Student: How does a binder grip a mostly helical surface where aromatic and aliphatic side chains lie among polar groups? That is the problem posed by this VapB-type antitoxin from Thermoprotei.

The target sequence is: MEPIKIKLSTGREVEINDDTVKILNKYVRTQMTLEELAKELGLNGWEEAYDLIKQVPAWIMWYPETIYKRS

The starting nanobody is: QVQLQESGGGVVGPGGSLRLACAFSGRVSSIFSVAWFRQTPGEERDFVAAISWSDGSTSYGDFVEGRFTITRDNAKNTVNLQMNFLKPEDTADYYCAARVFDSDGRLSSYWGQGTQVTVSS

Predicted structure:
Amino acid sequence: MEPIKIKLSTGREVEINDDTVKILNKYVRTQMTLEELAKELGLNGWEEAYDLIKQVPAWIMWYPETIYKRS
Amino acid sequence: QVQLQESGGGVVGPGGSLRLACAFSGRVSSIFSVAWFRQTPGEERDFVAAISWSDGSTSYGDFVEGRFTITRDNAKNTVNLQMNFLKPEDTADYYCAARVFDSDGRLSSYWGQGTQVTVSS
């Protein structure tokens, strides 16, 4: 997967790679909070996590559509 | 809490068109994203299409091949799936789903009851 880079309003850049996608999938499939998501992604607080998920392309937030395509 | 109601399913011949609608009621202001899935008996649900509330971006499963279009109607609190050039392989129960953002930052999922689409040869 080619990485996507997202710049947060705080100036932090986040690379969307295979590891990040796994954590985002965990967030959307479980009862993870934004605070827990921020911790797993190494972000500063829930506010950065919220900023990130607003910029992530829609298909990533409904992942695992890529896995479904292969099956 | 959000309630979803699908409509628009039915029987069509190959190459035909159907337009599905997913109507929301309840606390709709917290919707983060809406998607359509489909399911055939004995199989897992397959991703069809999604639309994001934040920027209106859309995505589609590979099998869609440009034939379906997901749209959002804010005034009617609906999301529609326009399905063109239907094939027998598109025969399935179609479900809409909403992910709703709560105050703790969790995403809760709500599902409709499904609407049957049958494409007969």

Tutor: It has to cover the greasy parts without stranding hydrogen-bonding groups. All structures and effects of replacements here are inferred from computation, not measured. Numbering is sequential along each chain, not by an antibody scheme.

Student: Imagine the starting nanobody with only S33I and L107F. How would its affinity compare?

Tutor: Lower, by prediction. Binder S33 in CDR1 hydrogen-bonds to target W62, while L107 in CDR3 rests against target Y27 and V28. Isoleucine lacks serine's hydroxyl and phenylalanine needs more room. Either could matter, but the variant has no reliable pose to inspect.

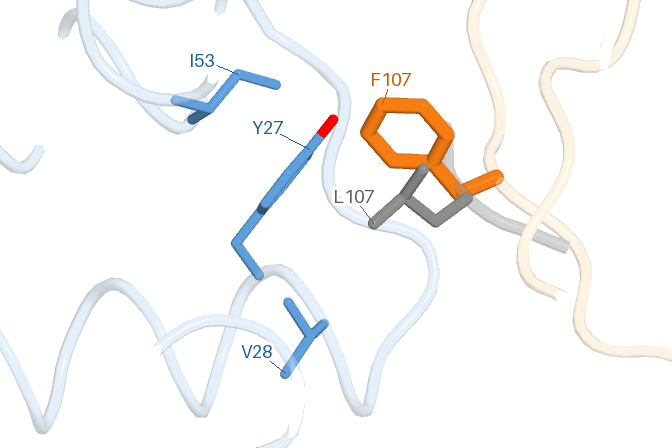
L107F overlaid on the earlier pose near target Y27, V28 and I53, with the old side chain gray, the new orange and the target blue. In every panel, a dashed line is a polar contact in that particular model; the text follows the consensus of the predictions, so the two can differ.

Student: Is the R106S, L107R variant predicted to be the better binder?

Tutor: No, predicted worse. In CDR3, R106 lies along target Q31 and T33 and hydrogen-bonds to the Q31 backbone. Serine has much less reach, and L107R brings charge to a hydrophobic contact. Both are plausible costs, though the new contacts are uncertain.

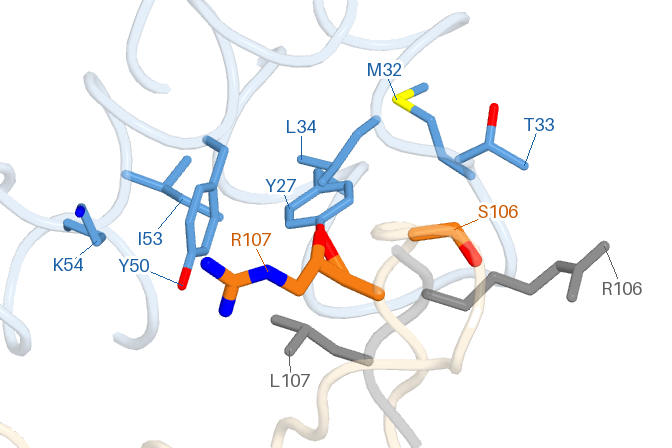
R106S and L107R near target Y27, M32, T33 and L34.

Student: How do S52I and A97L change affinity?

Tutor: They probably lower it sharply. S52 in CDR2 only grazes target A58, whereas A97 in CDR3 sits against target W62. Leucine may crowd that tryptophan, but the model cannot place this variant with confidence.

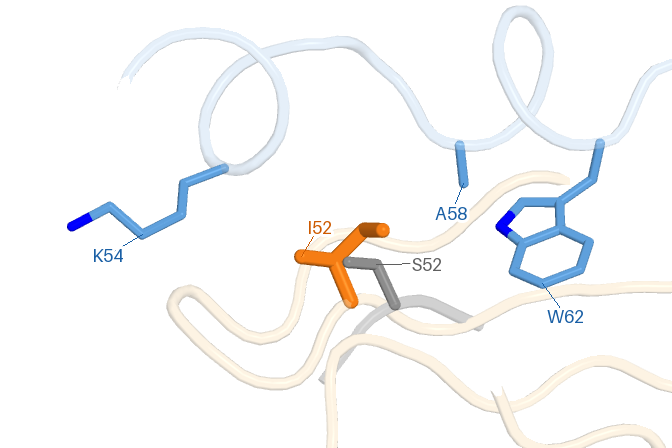
S52I with target K54, A58 and W62.

Student: Predict the direction in which S54N and R99S shift affinity.

Tutor: Downward; it likely drops. S54 in CDR2 hydrogen-bonds to the target's K54 backbone. R99 in CDR3 covers target V28 and W62 and bonds to the M61 backbone. Serine might leave that patch uncovered, though no dependable pose shows it.

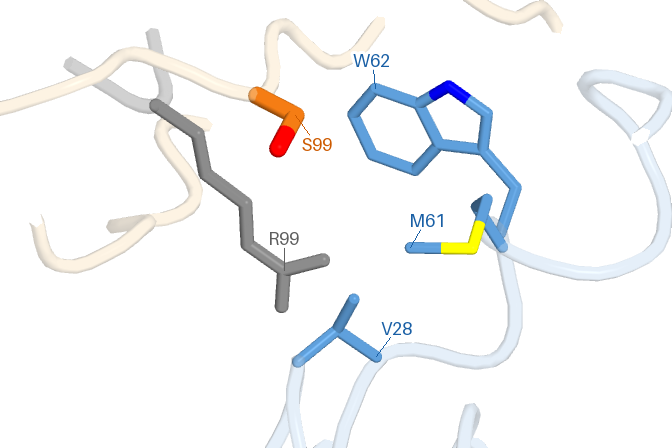
R99S with target V28, M61 and W62.

Student: Suppose only S52R and D104E are made. How would affinity compare?

Tutor: It is predicted higher, making this the best design so far. Binder R52 now hydrogen-bonds to the backbone of target K54, Q55 and V56 and leans on K54 and Q55. Arginine plausibly suits the carbonyls left exposed where a helix ends. In CDR3, E104 only brushes target T33 and L34, as the aspartate does, and L107 loses target V28. The contacts point to R52, but the trial does not isolate it.

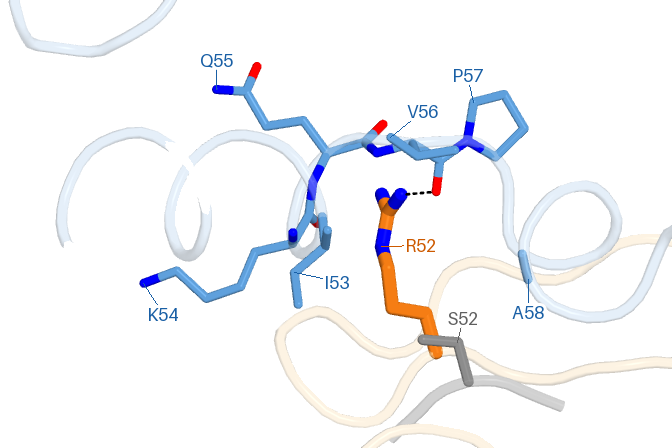
S52R with target K54, Q55, V56 and A58.

Student: Is adding A50K and R99K predicted to give a better binder?

Tutor: No, predicted far worse. In the best design so far, A50 in CDR2 touches target A58, and binder R99 now also forms a salt bridge with target E65. Lysine may be too long at 50, and at 99 it keeps the charge without arginine's flat, branched tip. Where either ends up is unresolved.

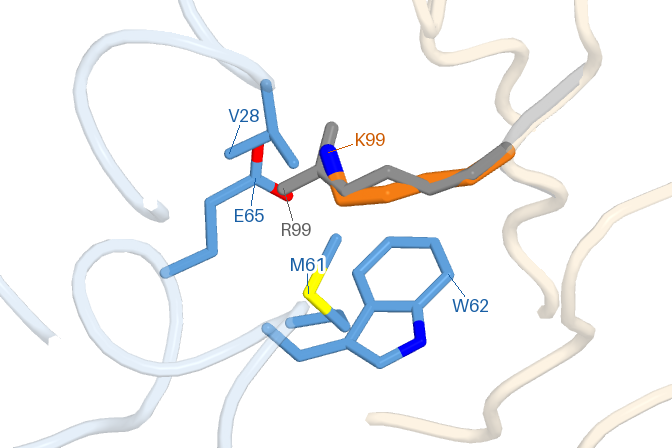
R99K overlaid on the earlier pose near target V28, M61, W62 and E65.

Student: What do S59R and E104D do to affinity?

Tutor: They probably lower it. S59 in CDR2 nestles against target W59 and hydrogen-bonds to its backbone, a close approach that arginine may not manage. E104D restores the binder's original aspartate at a marginal contact. With no trustworthy pose, the cause stays open.

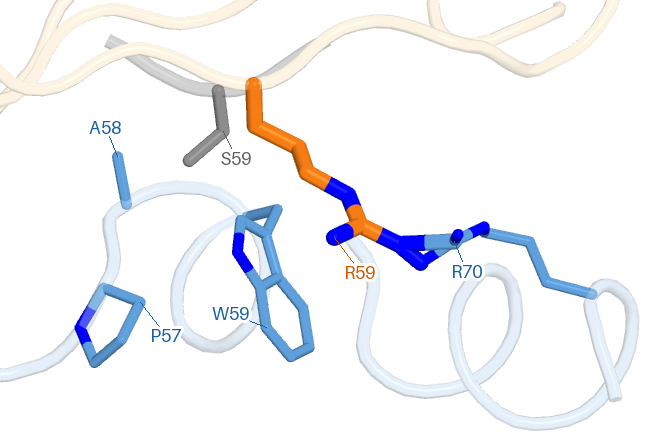
S59R with target P57, A58, W59 and R70.

Student: Which way do R52L and R99F shift affinity?

Tutor: Downward; it likely drops a long way. A leucine side chain cannot donate the hydrogen bonds that binder R52 gives the target backbone. Nor can phenylalanine reproduce binder R99's polar links to target M61 and E65. This is chemical inference, since the variant's placement is uncertain.

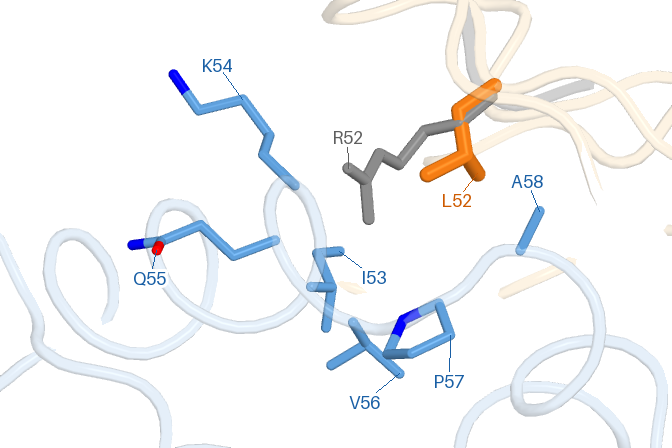
R52L overlaid on the earlier pose near target K54, Q55 and V56.

Student: Imagine the best design so far with S33G and L107F. How would its affinity compare?

Tutor: It is expected to be lower. Glycine removes the binder serine's side chain from target W62 and may loosen CDR1, while phenylalanine enlarges the leucine lying on target Y27. No convincing pose emerges to separate these effects.

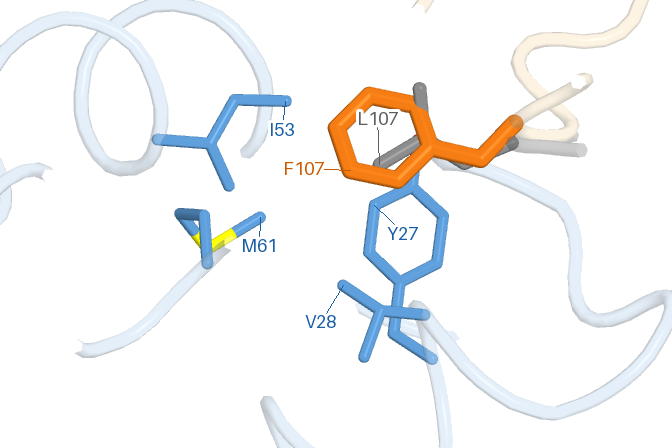
L107F with target Y27, V28, I53 and M61.

Student: Is the F32L, G105S variant predicted to bind better?

Tutor: No, predicted comparable, so it is not kept. In CDR1, L32 retains phenylalanine's contact with target I53 but loses M61. In CDR3, S105 keeps glycine's backbone bond to target Y27 and adds packing and a backbone bond with L34. Binder S33 and R52 stop packing against target W62 and K54, respectively, so gains and losses may cancel.

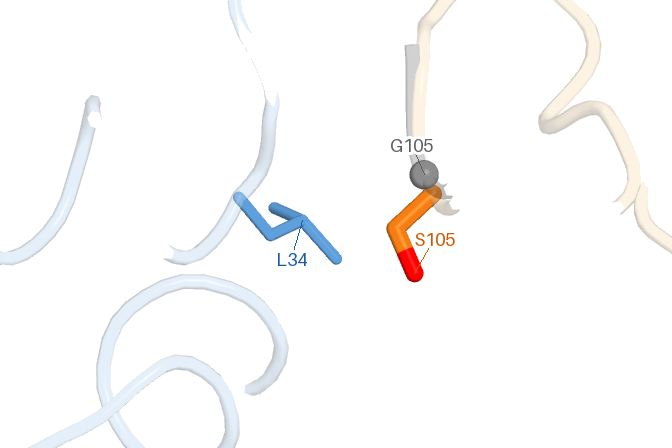
G105S beside target L34.

Student: How do G105L and L107F change affinity?

Tutor: They probably lower it. Binder F107 spreads beyond target Y27 to V28, I53 and M61, while L105 trades a backbone bond with target Y27 for one with L34. Meanwhile, binder F32 loses target M61, S54 comes off target K54, and R106 loses its bond to target Q31. The added bulk seems to gain contacts at its neighbors' expense.

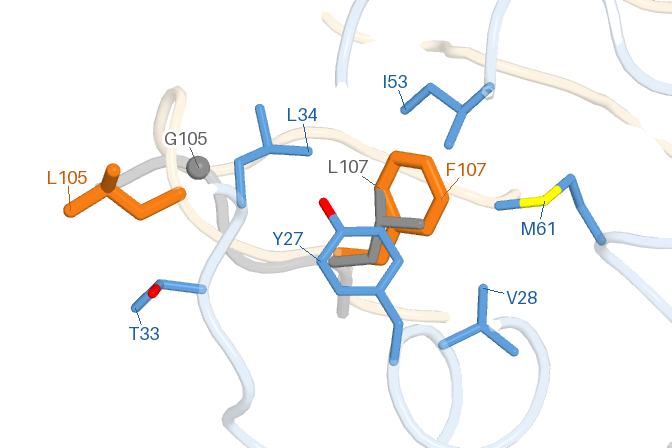
G105L and L107F with target Y27, V28, L34, I53 and M61.

Student: Predict how V34A and F101M shift affinity.

Tutor: Upward; it likely rises greatly, and this becomes the best design so far. Binder position 34 in CDR1 hardly meets target W62 either way. In CDR3, M101 keeps phenylalanine's contact with target Y50 but gives up I53. Binder E104 now lies against target T33 and bonds backbone to backbone with target L34, while L107 regains target V28 and F32 loses target M61. Slimmer side chains may let CDR3 settle better, though neither replacement can take the credit alone.

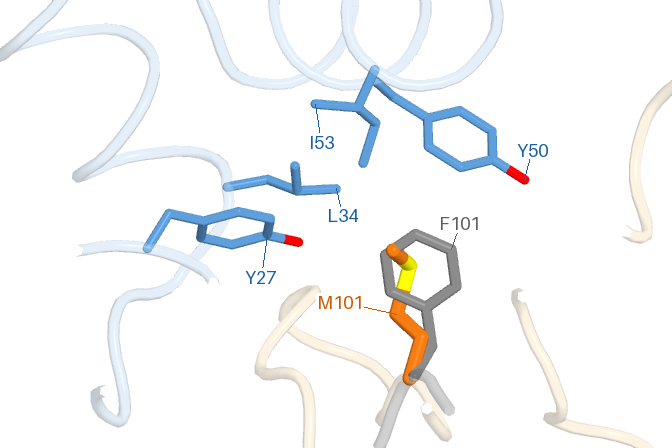
F101M with target Y27, L34, Y50 and I53.

Student: Picture that design with F32M and A97L. How would affinity compare?

Tutor: Far lower, the prediction says, with no clear bound arrangement. Beforehand, binder F32 touches target I53 and A97 touches target W62. A97L again accompanies a large drop, now with a different partner, which suggests little spare room beside that tryptophan.

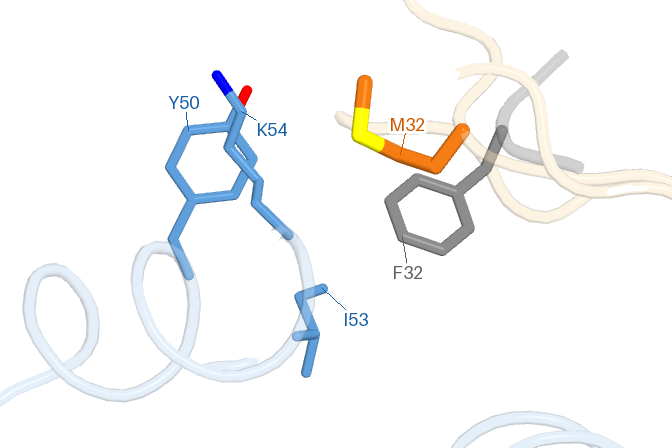
F32M with target Y50, I53 and K54.

Student: Is the S59Y, R106L variant predicted to be the better binder?

Tutor: No, predicted far worse. Binder Y59 still touches target W59 but loses serine's hydrogen bonds to the A58 and W59 backbone. Binder L106 covers target Q31, M32 and T33 without arginine's bond to the Q31 backbone. Extra hydrophobic contacts appear elsewhere, including binder F37 with target I67, but apparently cannot make up for the lost polar ones.

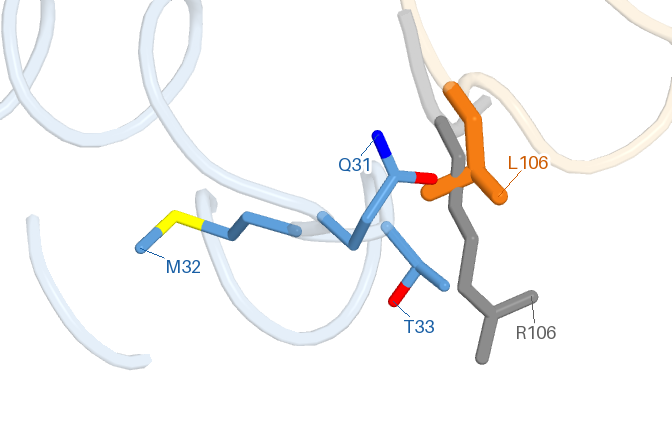
R106L with target Q31, M32 and T33.

Student: How do A35F and S57L affect affinity?

Tutor: They probably lower it greatly. F35 in CDR1 contacts target W62, as alanine does, and position 57 in CDR2 goes from skimming target A58 to skimming W62. Binder S59 loses its hold on target A58, and S54 its contact with target K54. The larger ring may nudge CDR2 out of place.

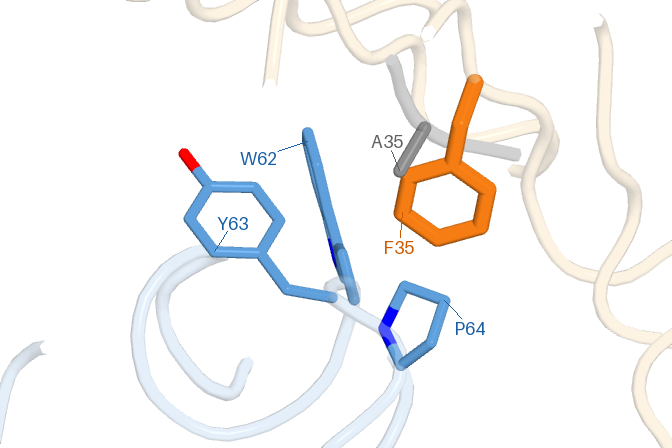
A35F with target W62, Y63 and P64.

Student: In which direction do F32Y and L107M move affinity?

Tutor: Neither; it is likely unchanged, and they are not kept. Binder Y32 stays on target I53, adds a hydrogen bond to its backbone and reaches M61. Flexible M107 covers target Y27 and V28 as leucine does. The added contacts bring no evident benefit.

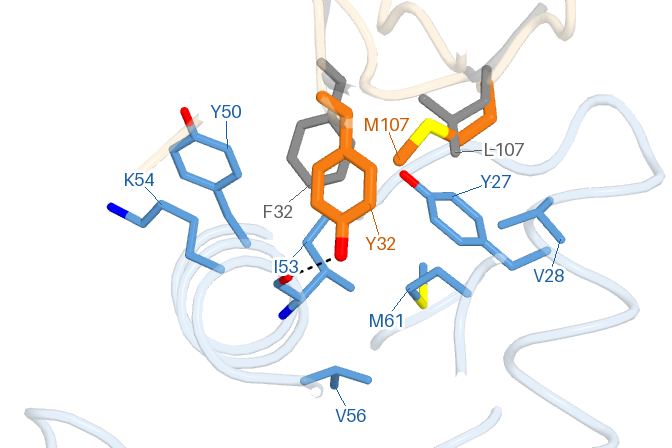
F32Y and L107M with target Y27, V28, I53 and M61.

Student: Imagine changing the best design so far only by R99L and S109R. How would affinity compare?

Tutor: It is predicted higher, and both carry forward. Binder L99 gives up target V28 and the bond to the M61 backbone, instead lying against M61 and W62, hydrophobic partners that suit leucine. In CDR3, R109 reaches target W62, where serine has no lasting contact, and binder F32 regains target M61. Since serine, lysine and phenylalanine at 99 all appear in losing pairs, the gain may depend on leucine's shape, on R109, or on both.

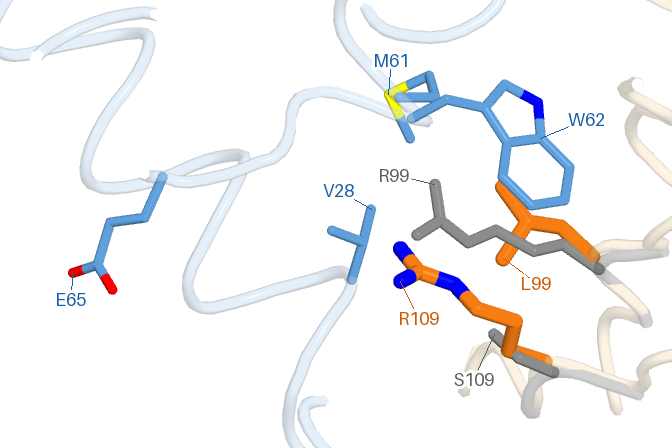
R99L and S109R with target V28, M61, W62 and E65.

Student: Is the A34V, A98P variant predicted to bind better?

Tutor: No, predicted far worse. Both binder alanines only graze target W62; proline at 98 in CDR3 still does, while the restored valine makes no steady contact. Farther off, binder S59 loses packing with target A58 and its bond to the W59 backbone. Direct contacts explain little, so the replacements may disturb the nanobody's own shape.

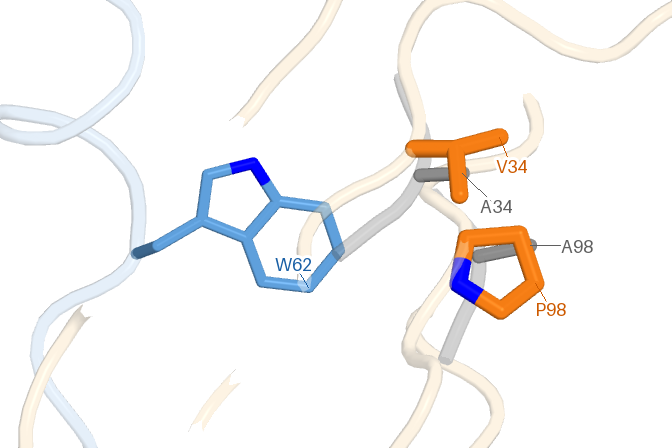
A34V and A98P beside target W62.

Student: How do F32Y and D55A change affinity?

Tutor: They probably leave it unchanged, and are not kept. Binder Y32 and R52 gain hydrogen bonds to the target's I53 backbone. However, binder positions 32 and 54 stop packing against target K54, and R52 against Q55. In CDR2, A55 loses aspartate's faint contact with target K54. The exchange appears roughly even.

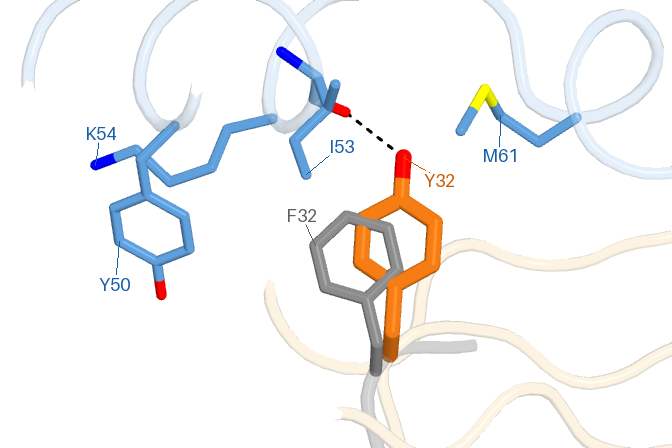
F32Y with target Y50, I53, K54 and M61.

Student: Which design is best overall?

Tutor: The one carrying V34A, S52R, R99L, F101M, D104E and S109R. It is predicted to bind far better than the start, with moderate confidence in its modelled interface.

Its sequence is: QVQLQESGGGVVGPGGSLRLACAFSGRVSSIFSAAWFRQTPGEERDFVAAIRWSDGSTSYGDFVEGRFTITRDNAKNTVNLQMNFLKPEDTADYYCAALVMDSEGRLSRYWGQGTQVTVSS

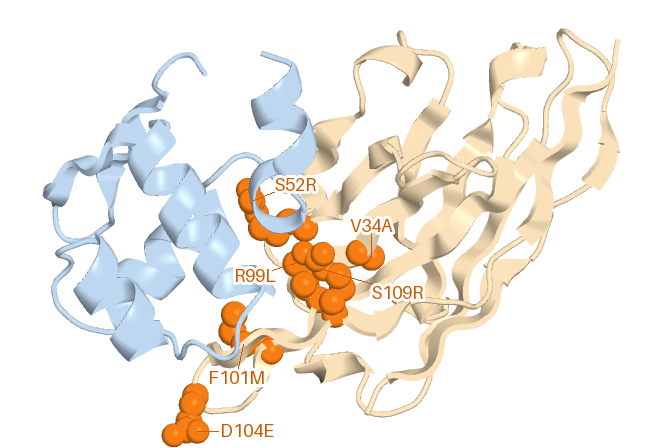
The whole final complex, with the target pale blue, the binder pale orange and side chains that differ from the start as orange spheres.

Student: What does this target want from a binder?

Tutor: The predictions favor a close enclosure of target W62, built from the binder's small S33, A35, A50 and A97, its framework aromatics F37 and F47, and L99 with R109. Around it, they favor hydrogen bonds to the target backbone: arginine at 52 for K54 and V56, serine at 59 for A58 and W59, and arginine at 106 for Q31.

They also favor alanine at binder 34 together with methionine at 101 against target Y50, the backbone of binder 104 and 105 close to target L34 and Y27, and leucine or methionine at 107 against target Y27 and V28. Binder 32 appears to accept phenylalanine, tyrosine or leucine against target I53.

They disfavor bulk at binder 35, 50 and 97, proline at 98, phenylalanine or arginine at 107, and trading the hydrogen bonds at 52, 59 or 106 for more hydrophobic surface. Because the replacements come in pairs, each single-position preference remains an inference.